Researcher: The target is a transglycosylase from Clostridium botulinum, possibly just one domain of it, and the binder is a nanobody.

Target sequence: MENYNIVICDRCKKEINIGEDSLKEKKINNDVVKYFECDRCGKKYIYIVEDEFTMLKQNKICKLQKKVERELQGLNEKKVIKYNKDIRKIMKDVTEYQRRIKRKYENF

Starting nanobody: QVQLVESGGGLVQPGRSLRLSCAASGYTLYFLKVAWYRQAPGKQRELVASIRNPGNTDYADSVKGRFTISRDNGKNTVYLQMNSLKPEDTAVYYCNVIGLNYWGQGTQVTVSS

What does the site look like?

Modeller: Much of it is helical, including the target's Ile61, Gln65, Glu69, Asn84, Arg88 and Met91, while neighbouring strands supply Lys34, Tyr47, Ile48 and Glu50. Numbering is sequential along each chain, with no antibody scheme. Every structure and outcome here is a computational prediction, not an assay result. Each variant is compared with the current lead, initially the starting nanobody, and a replacement is kept only if it improves on that lead.

Researcher: Is Val97Tyr, in the nanobody's CDR3, likely to be harmful to binding?

Modeller: Yes, likely very harmful. Val97 only grazes the target's Gln65, and with tyrosine no reliable binding arrangement emerges. That light contact explains little, though the large ring may not fit at the base of the loop.

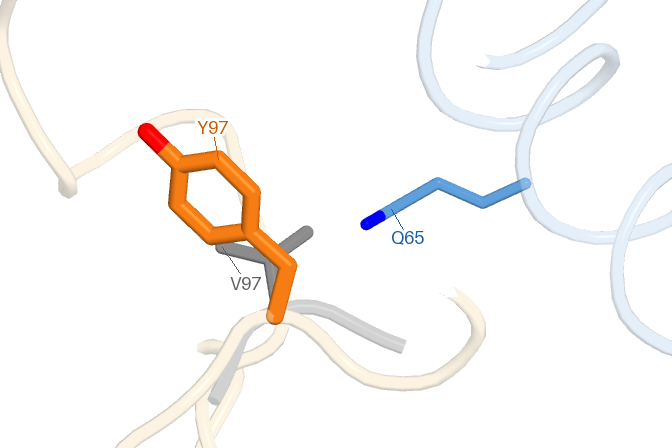
Val97Tyr near the target's Gln65, with the old side chain gray, the new one orange and target residues blue. These views use one predicted model apiece and draw its polar contacts as dashes; the text counts only contacts that most of the models share.

Researcher: Does the Lys33Arg variant, in CDR1, hold on to the target more tightly?

Modeller: Seemingly not; its predicted grip loosens sharply. Lys33 forms a salt bridge with the target's Glu69 and a backbone hydrogen bond to Gln65. Arginine keeps the charge, yet its complex is uncertain, perhaps because its broader tip needs more room.

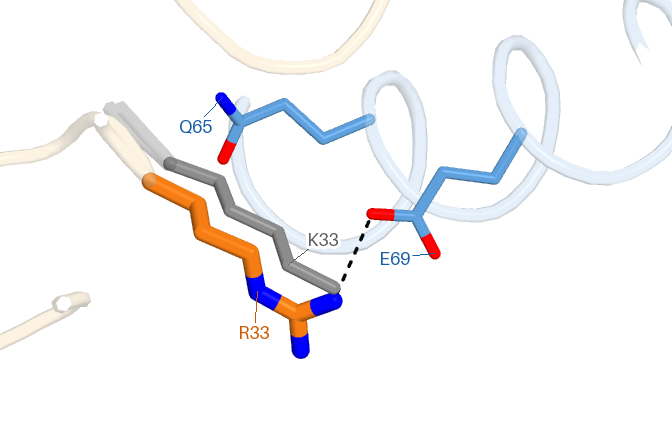
Lys33Arg with the target's Gln65 and Glu69.

Researcher: Phe31Tyr, also in CDR1: good idea or bad idea for binding?

Modeller: Bad idea; predicted binding drops steeply. Phe31 nestles among the target's Ile48, Thr54, Gln58, Ile61, Met91 and Val94, whereas the tyrosine variant has no dependable placement. Burying a hydroxyl in this largely hydrophobic pocket is probably costly.

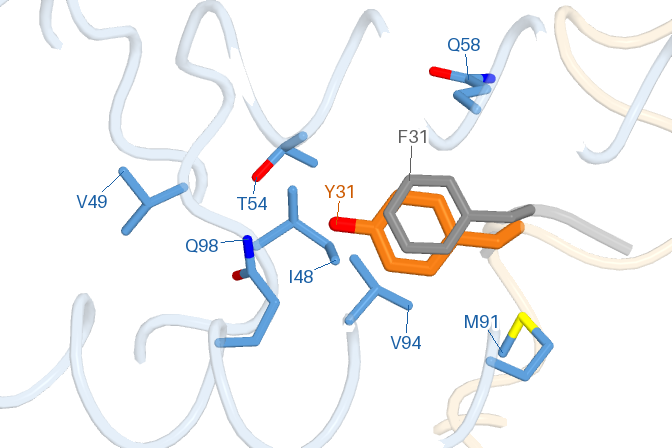
Phe31Tyr laid onto the earlier design's pose, with target residues including Ile48, Thr54, Met91 and Val94.

Researcher: Sort Tyr30Asn, next door, into one of three bins: stronger binder, weaker binder, or no change.

Modeller: A much weaker binder, as modelled. Tyr30 hydrogen-bonds to the target's Lys34 and Glu50 and rests against Ile48. With asparagine, the docking becomes uncertain. It can form hydrogen bonds, but presumably lacks the reach and the ring's packing surface.

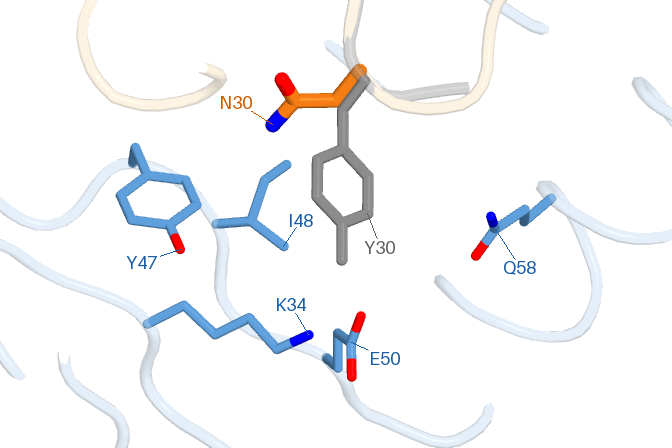
Tyr30Asn laid onto the earlier design's pose, with target residues including Lys34, Ile48 and Glu50.

Researcher: Is Leu32Tyr, in the same loop, likely to hurt binding?

Modeller: Yes, likely a great deal. Leu32 lies against the target's Met91, a natural hydrophobic pairing, and the tyrosine variant finds no convincing fit. Its longer, polar-tipped side chain may crowd the helix.

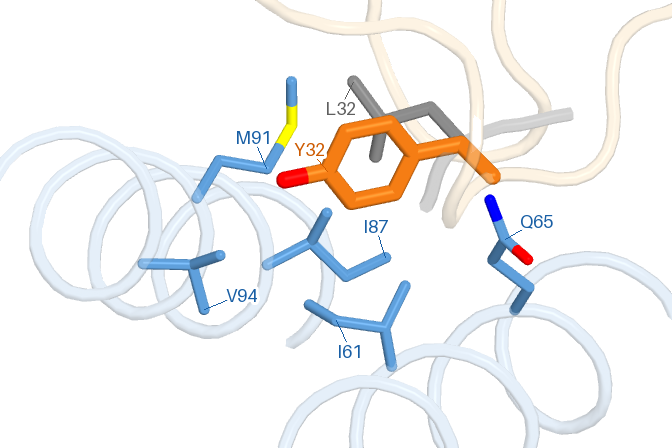
Leu32Tyr with target residues including Ile61, Ile87 and Met91.

Researcher: Does Tyr102Arg, in CDR3, give a tighter hold?

Modeller: Seemingly not; the computed hold is far looser, with no trustworthy complex. Tyr102 has no persistent contact with the target, so lost contacts cannot explain this. It may support its own loop, or the new charge may repel the target's Arg88.

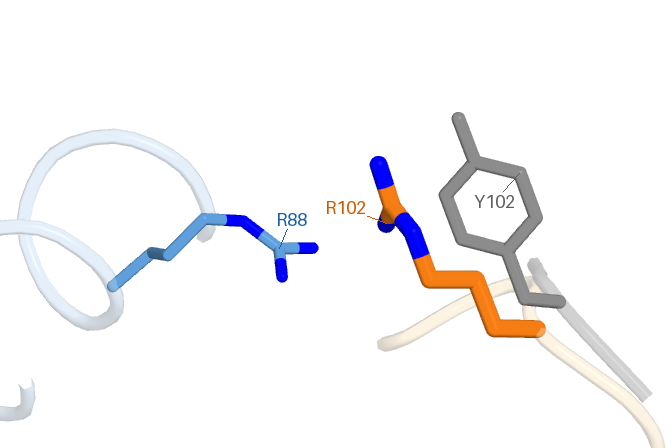
Tyr102Arg laid onto the earlier design's pose, with the target's Arg88.

Researcher: Tyr30Arg: good idea or bad?

Modeller: Bad idea; predicted affinity falls a long way. Tyrosine's bonds to the target's Lys34 and Glu50 give way to an unresolved interface. Arginine could in principle pair with Glu50, but it may repel Lys34, and it offers Ile48 no aromatic ring.

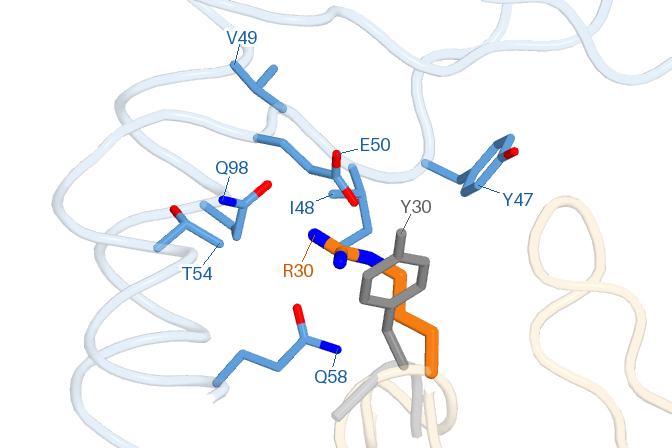
Tyr30Arg laid onto the earlier design's pose, with target residues including Tyr47, Ile48 and Glu50.

Researcher: Which bin for Leu32Asn: stronger, weaker or unchanged?

Modeller: Far weaker, by prediction. Leucine's contact with the target's Met91 is replaced by no reliable arrangement at all. Asparagine is similar in size, which suggests that this spot needs a nonpolar surface as well as a suitable shape.

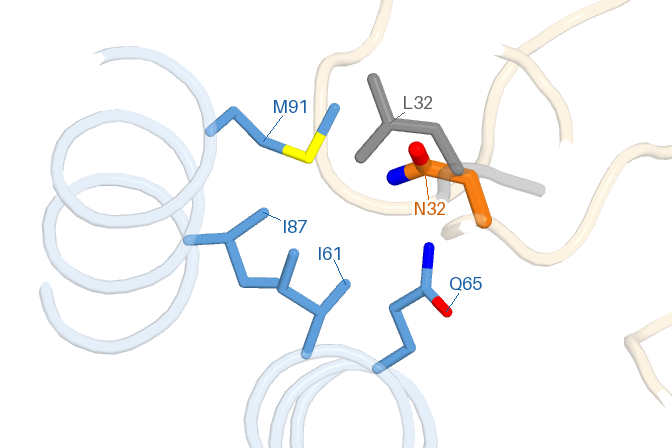
Leu32Asn with target residues including Ile61, Ile87 and Met91.

Researcher: Is Tyr27Trp, in CDR1, likely to harm binding?

Modeller: No, likely beneficial, and this variant becomes the current lead. Tyr27 touches the target's Met91, while tryptophan spans both Met91 and Arg88. Its broader ring plausibly covers more of the helix. Hydrogen bonds also appear elsewhere, from the nanobody's Thr77 to the target's Asn5 and from the backbone of its Ile98 to Gln65, so the gain may not be purely local.

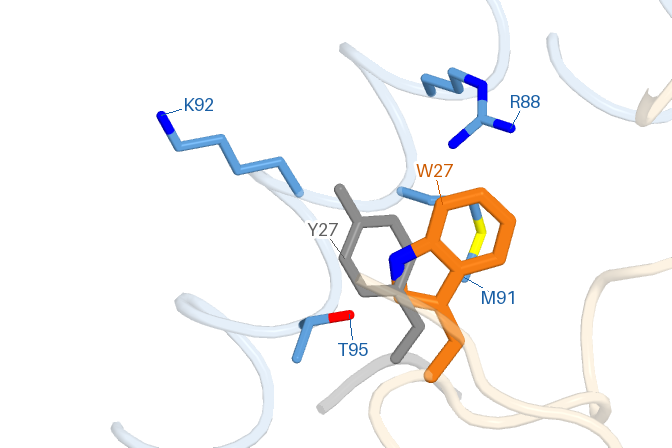
Tyr27Trp with the target's Arg88, Met91, Lys92 and Thr95.

Researcher: With Trp27 in place, does Tyr30Phe grip more tightly?

Modeller: Seemingly not; the modelled grip is much weaker. In the current lead, Tyr30 contacts the target's Tyr47 and Ile48 and hydrogen-bonds to Lys34 and Glu50. Phenylalanine lacks only the hydroxyl, yet its complex is uncertain, which points to those bonds as important.

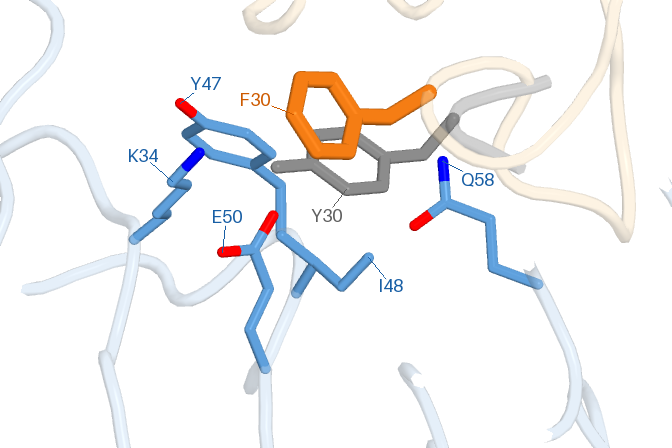
Tyr30Phe with target residues including Lys34, Tyr47, Ile48 and Glu50.

Researcher: Is Tyr30Ser a good idea or a bad one?

Modeller: A bad one; predicted binding plunges, and no credible docking emerges. Serine has a hydroxyl, but probably holds it too far from the target's Lys34 and Glu50. Tyrosine's ring seems to position that group while also covering Ile48.

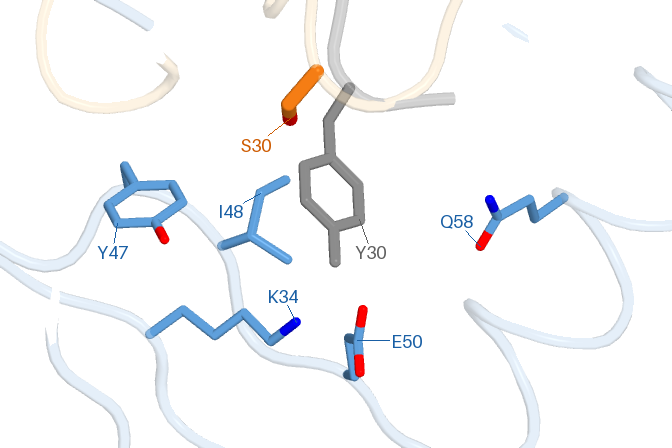
Tyr30Ser laid onto the earlier design's pose, with target residues including Lys34, Ile48 and Glu50.

Researcher: Where does Phe31Tyr fall on the Trp27 background: stronger, weaker or unchanged?

Modeller: Much weaker in the prediction. Phe31 sits against the target's Ile48, Thr54, Gln58 and Val94, but the variant docks differently, with Tyr31 touching Val7 instead. Again the pocket appears to reject the hydroxyl.

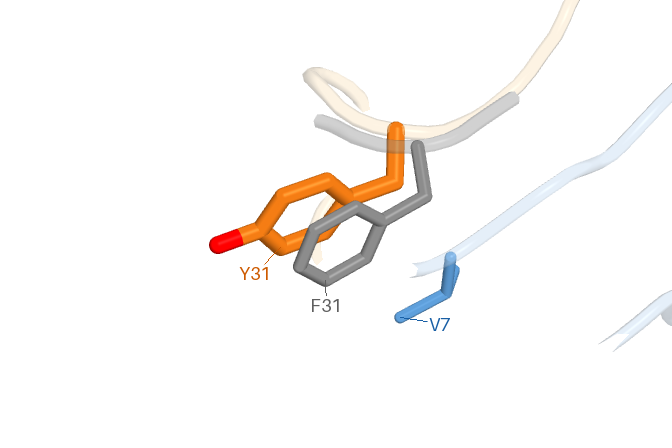
Phe31Tyr near the target's Val7, with the old binder laid onto the new pose.

Researcher: Is Arg52His, in CDR2, likely to be harmful?

Modeller: Yes, likely harmful. Arg52 touches the target's Cys62 and hydrogen-bonds to Gln65, and the shorter histidine keeps only the Cys62 contact. The missing bond may contribute, though this comparison alone cannot establish that.

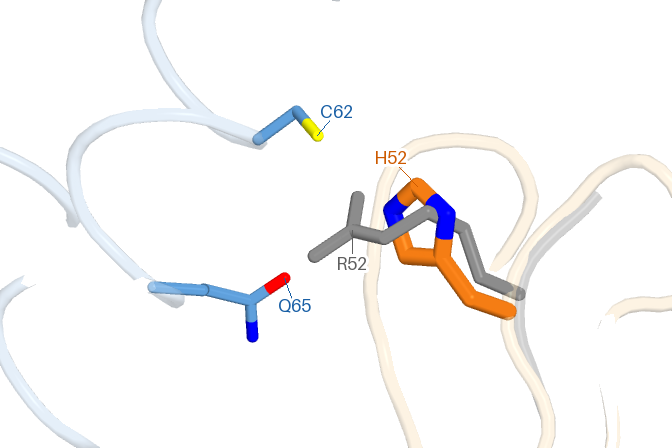
Arg52His with the target's Cys62 and Gln65.

Researcher: Does the Leu100Phe variant, in CDR3, hold on more tightly?

Modeller: Seemingly yes; predicted binding improves, and it becomes the current lead. Leu100 meets the target's Arg88, while phenylalanine reaches both Arg88 and Asn84, probably because a flat ring offers them more surface. Elsewhere, the nanobody's Phe31 regains contact with the target's Ile61, and its Ile98 loses the backbone bond to Gln65.

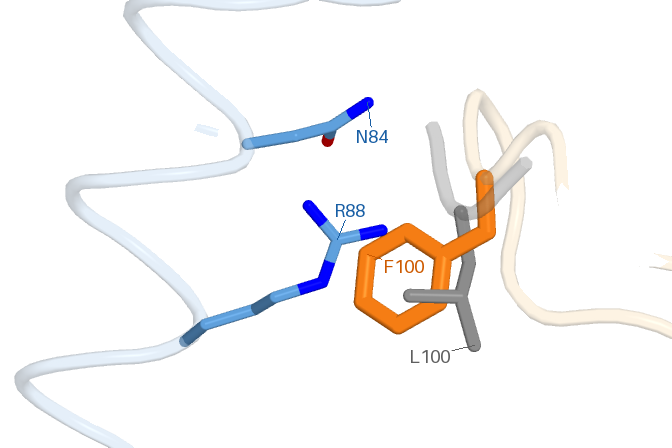
Leu100Phe with the target's Asn84 and Arg88.

Researcher: With Trp27 and Phe100 in place, is Phe100Tyr a good idea or bad?

Modeller: Bad idea; computed binding drops. Phenylalanine lies against the target's Asn84 and Arg88, whereas tyrosine only brushes them. Although both neighbours are polar, the added hydroxyl seems to keep the ring from settling closely.

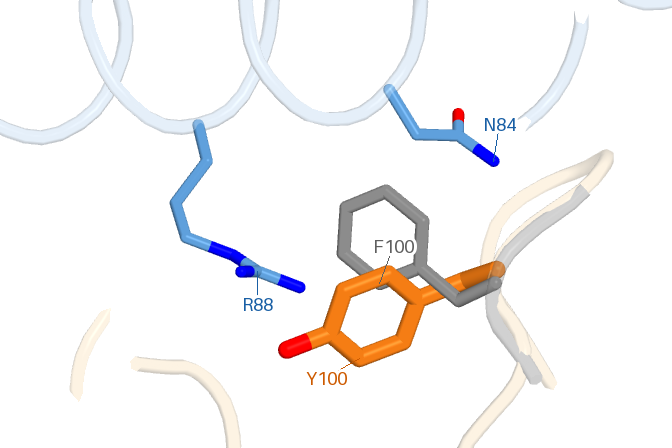
Phe100Tyr with the target's Asn84 and Arg88.

Researcher: Sort Tyr30Phe on this lead: stronger, weaker or unchanged?

Modeller: A far weaker predicted binder. This time the ring has a discernible place, still against the target's Ile48 and Glu50 and now touching Gln58 instead of Tyr47. The hydrogen bonds to Lys34 and Glu50 are gone, however, and packing alone apparently cannot compensate.

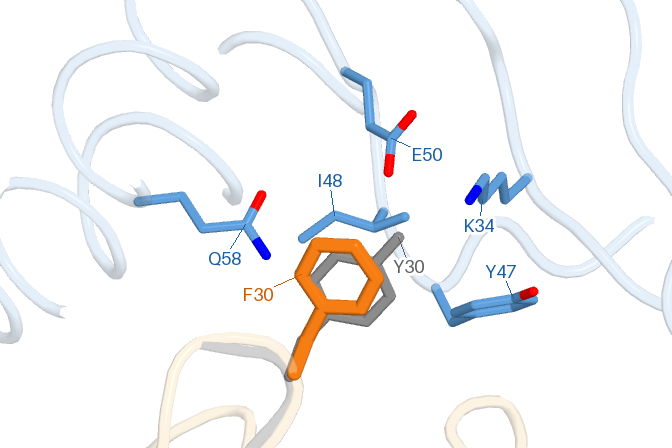
Tyr30Phe with the target's Lys34, Tyr47, Ile48, Glu50 and Gln58.

Researcher: Is Arg52Tyr likely to damage binding?

Modeller: No, likely neutral, so the current lead keeps arginine. Here Arg52 hydrogen-bonds to the target's Gln65 and forms a salt bridge with Glu69. Tyrosine gives up both and leans on Cys62, so those polar links appear dispensable. Histidine also touches Cys62, in the earlier lead, and the contacts do not explain why it fares worse.

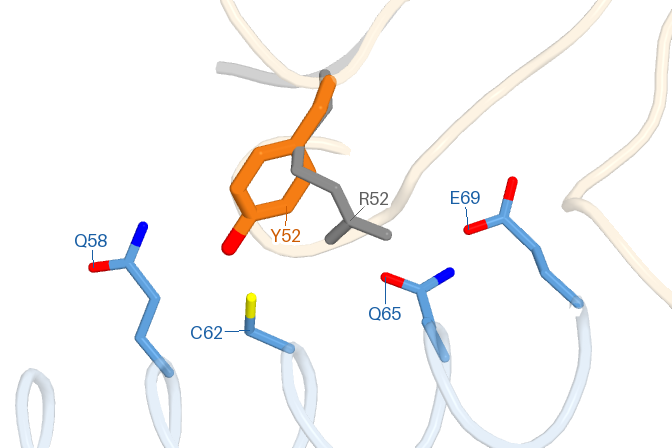
Arg52Tyr with the target's Gln58, Cys62, Gln65 and Glu69.

Researcher: Does Gly99Ala, in CDR3, tighten the hold?

Modeller: Seemingly not; the predicted hold loosens. Alanine preserves glycine's backbone hydrogen bond to the target's Asn84 and adds contact with Ile87. Farther away, the nanobody's Thr28 and Asn76 meet the target's Tyr4, while its Lys75 leaves Asn5. These contacts do not readily explain the decline, but the methyl may strain the loop or nudge the binder aside.

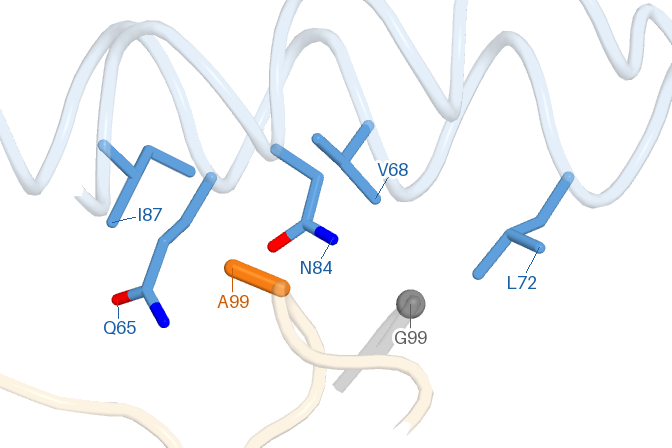
Gly99Ala with target residues including Val68, Asn84 and Ile87.

Researcher: Leu32Lys, in CDR1: good idea or bad?

Modeller: Bad idea; expected affinity falls sharply. Leucine's contact with the target's Met91 gives way to an uncertain complex. A charge is probably hard to bury there, consistent with tyrosine and asparagine also faring poorly.

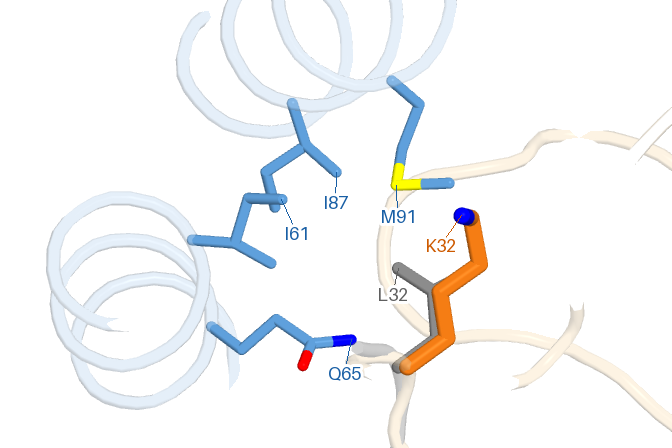
Leu32Lys laid onto the earlier design's pose, with target residues including Ile61, Ile87 and Met91.

Researcher: Which design comes out best overall?

Modeller: The one carrying Tyr27Trp and Leu100Phe. It is predicted to bind far better than the starting nanobody, though its modelled interface is only moderately certain.

Final nanobody: QVQLVESGGGLVQPGRSLRLSCAASGWTLYFLKVAWYRQAPGKQRELVASIRNPGNTDYADSVKGRFTISRDNGKNTVYLQMNSLKPEDTAVYYCNVIGFNYWGQGTQVTVSS

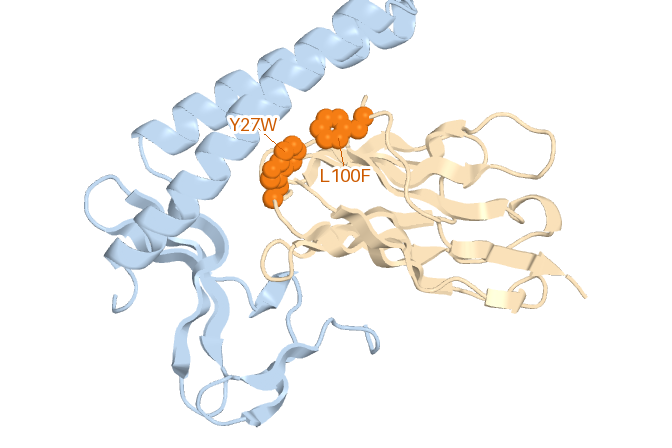
The whole final complex, with the target pale blue, the binder pale orange and the side chains of Trp27 and Phe100 as orange spheres.

Researcher: What does this target want from a binder?

Modeller: The predictions favor a hydrophobic centre in CDR1, with Phe31 in the pocket around the target's Ile48, Ile61 and Val94, and Leu32 against Met91. Polar anchors flank it: the nanobody's Tyr30 offers both ring and hydroxyl at the target's Lys34 and Glu50, and its Lys33 pairs with Glu69. Broad aromatic side chains suit the helix bearing the target's Arg88, with Trp27 also reaching Met91 and Thr95, and Phe100 covering Asn84. Nanobody position 52 accepts arginine or tyrosine, while position 99 does better as glycine than alanine.

They disfavor an added hydroxyl at nanobody positions 31 and 100, polar or charged side chains at 32, histidine at 52, and every replacement tried at 30. Even the conservative Lys33Arg is best avoided, as are Val97Tyr and Tyr102Arg, where the original residues have little direct contact with the target.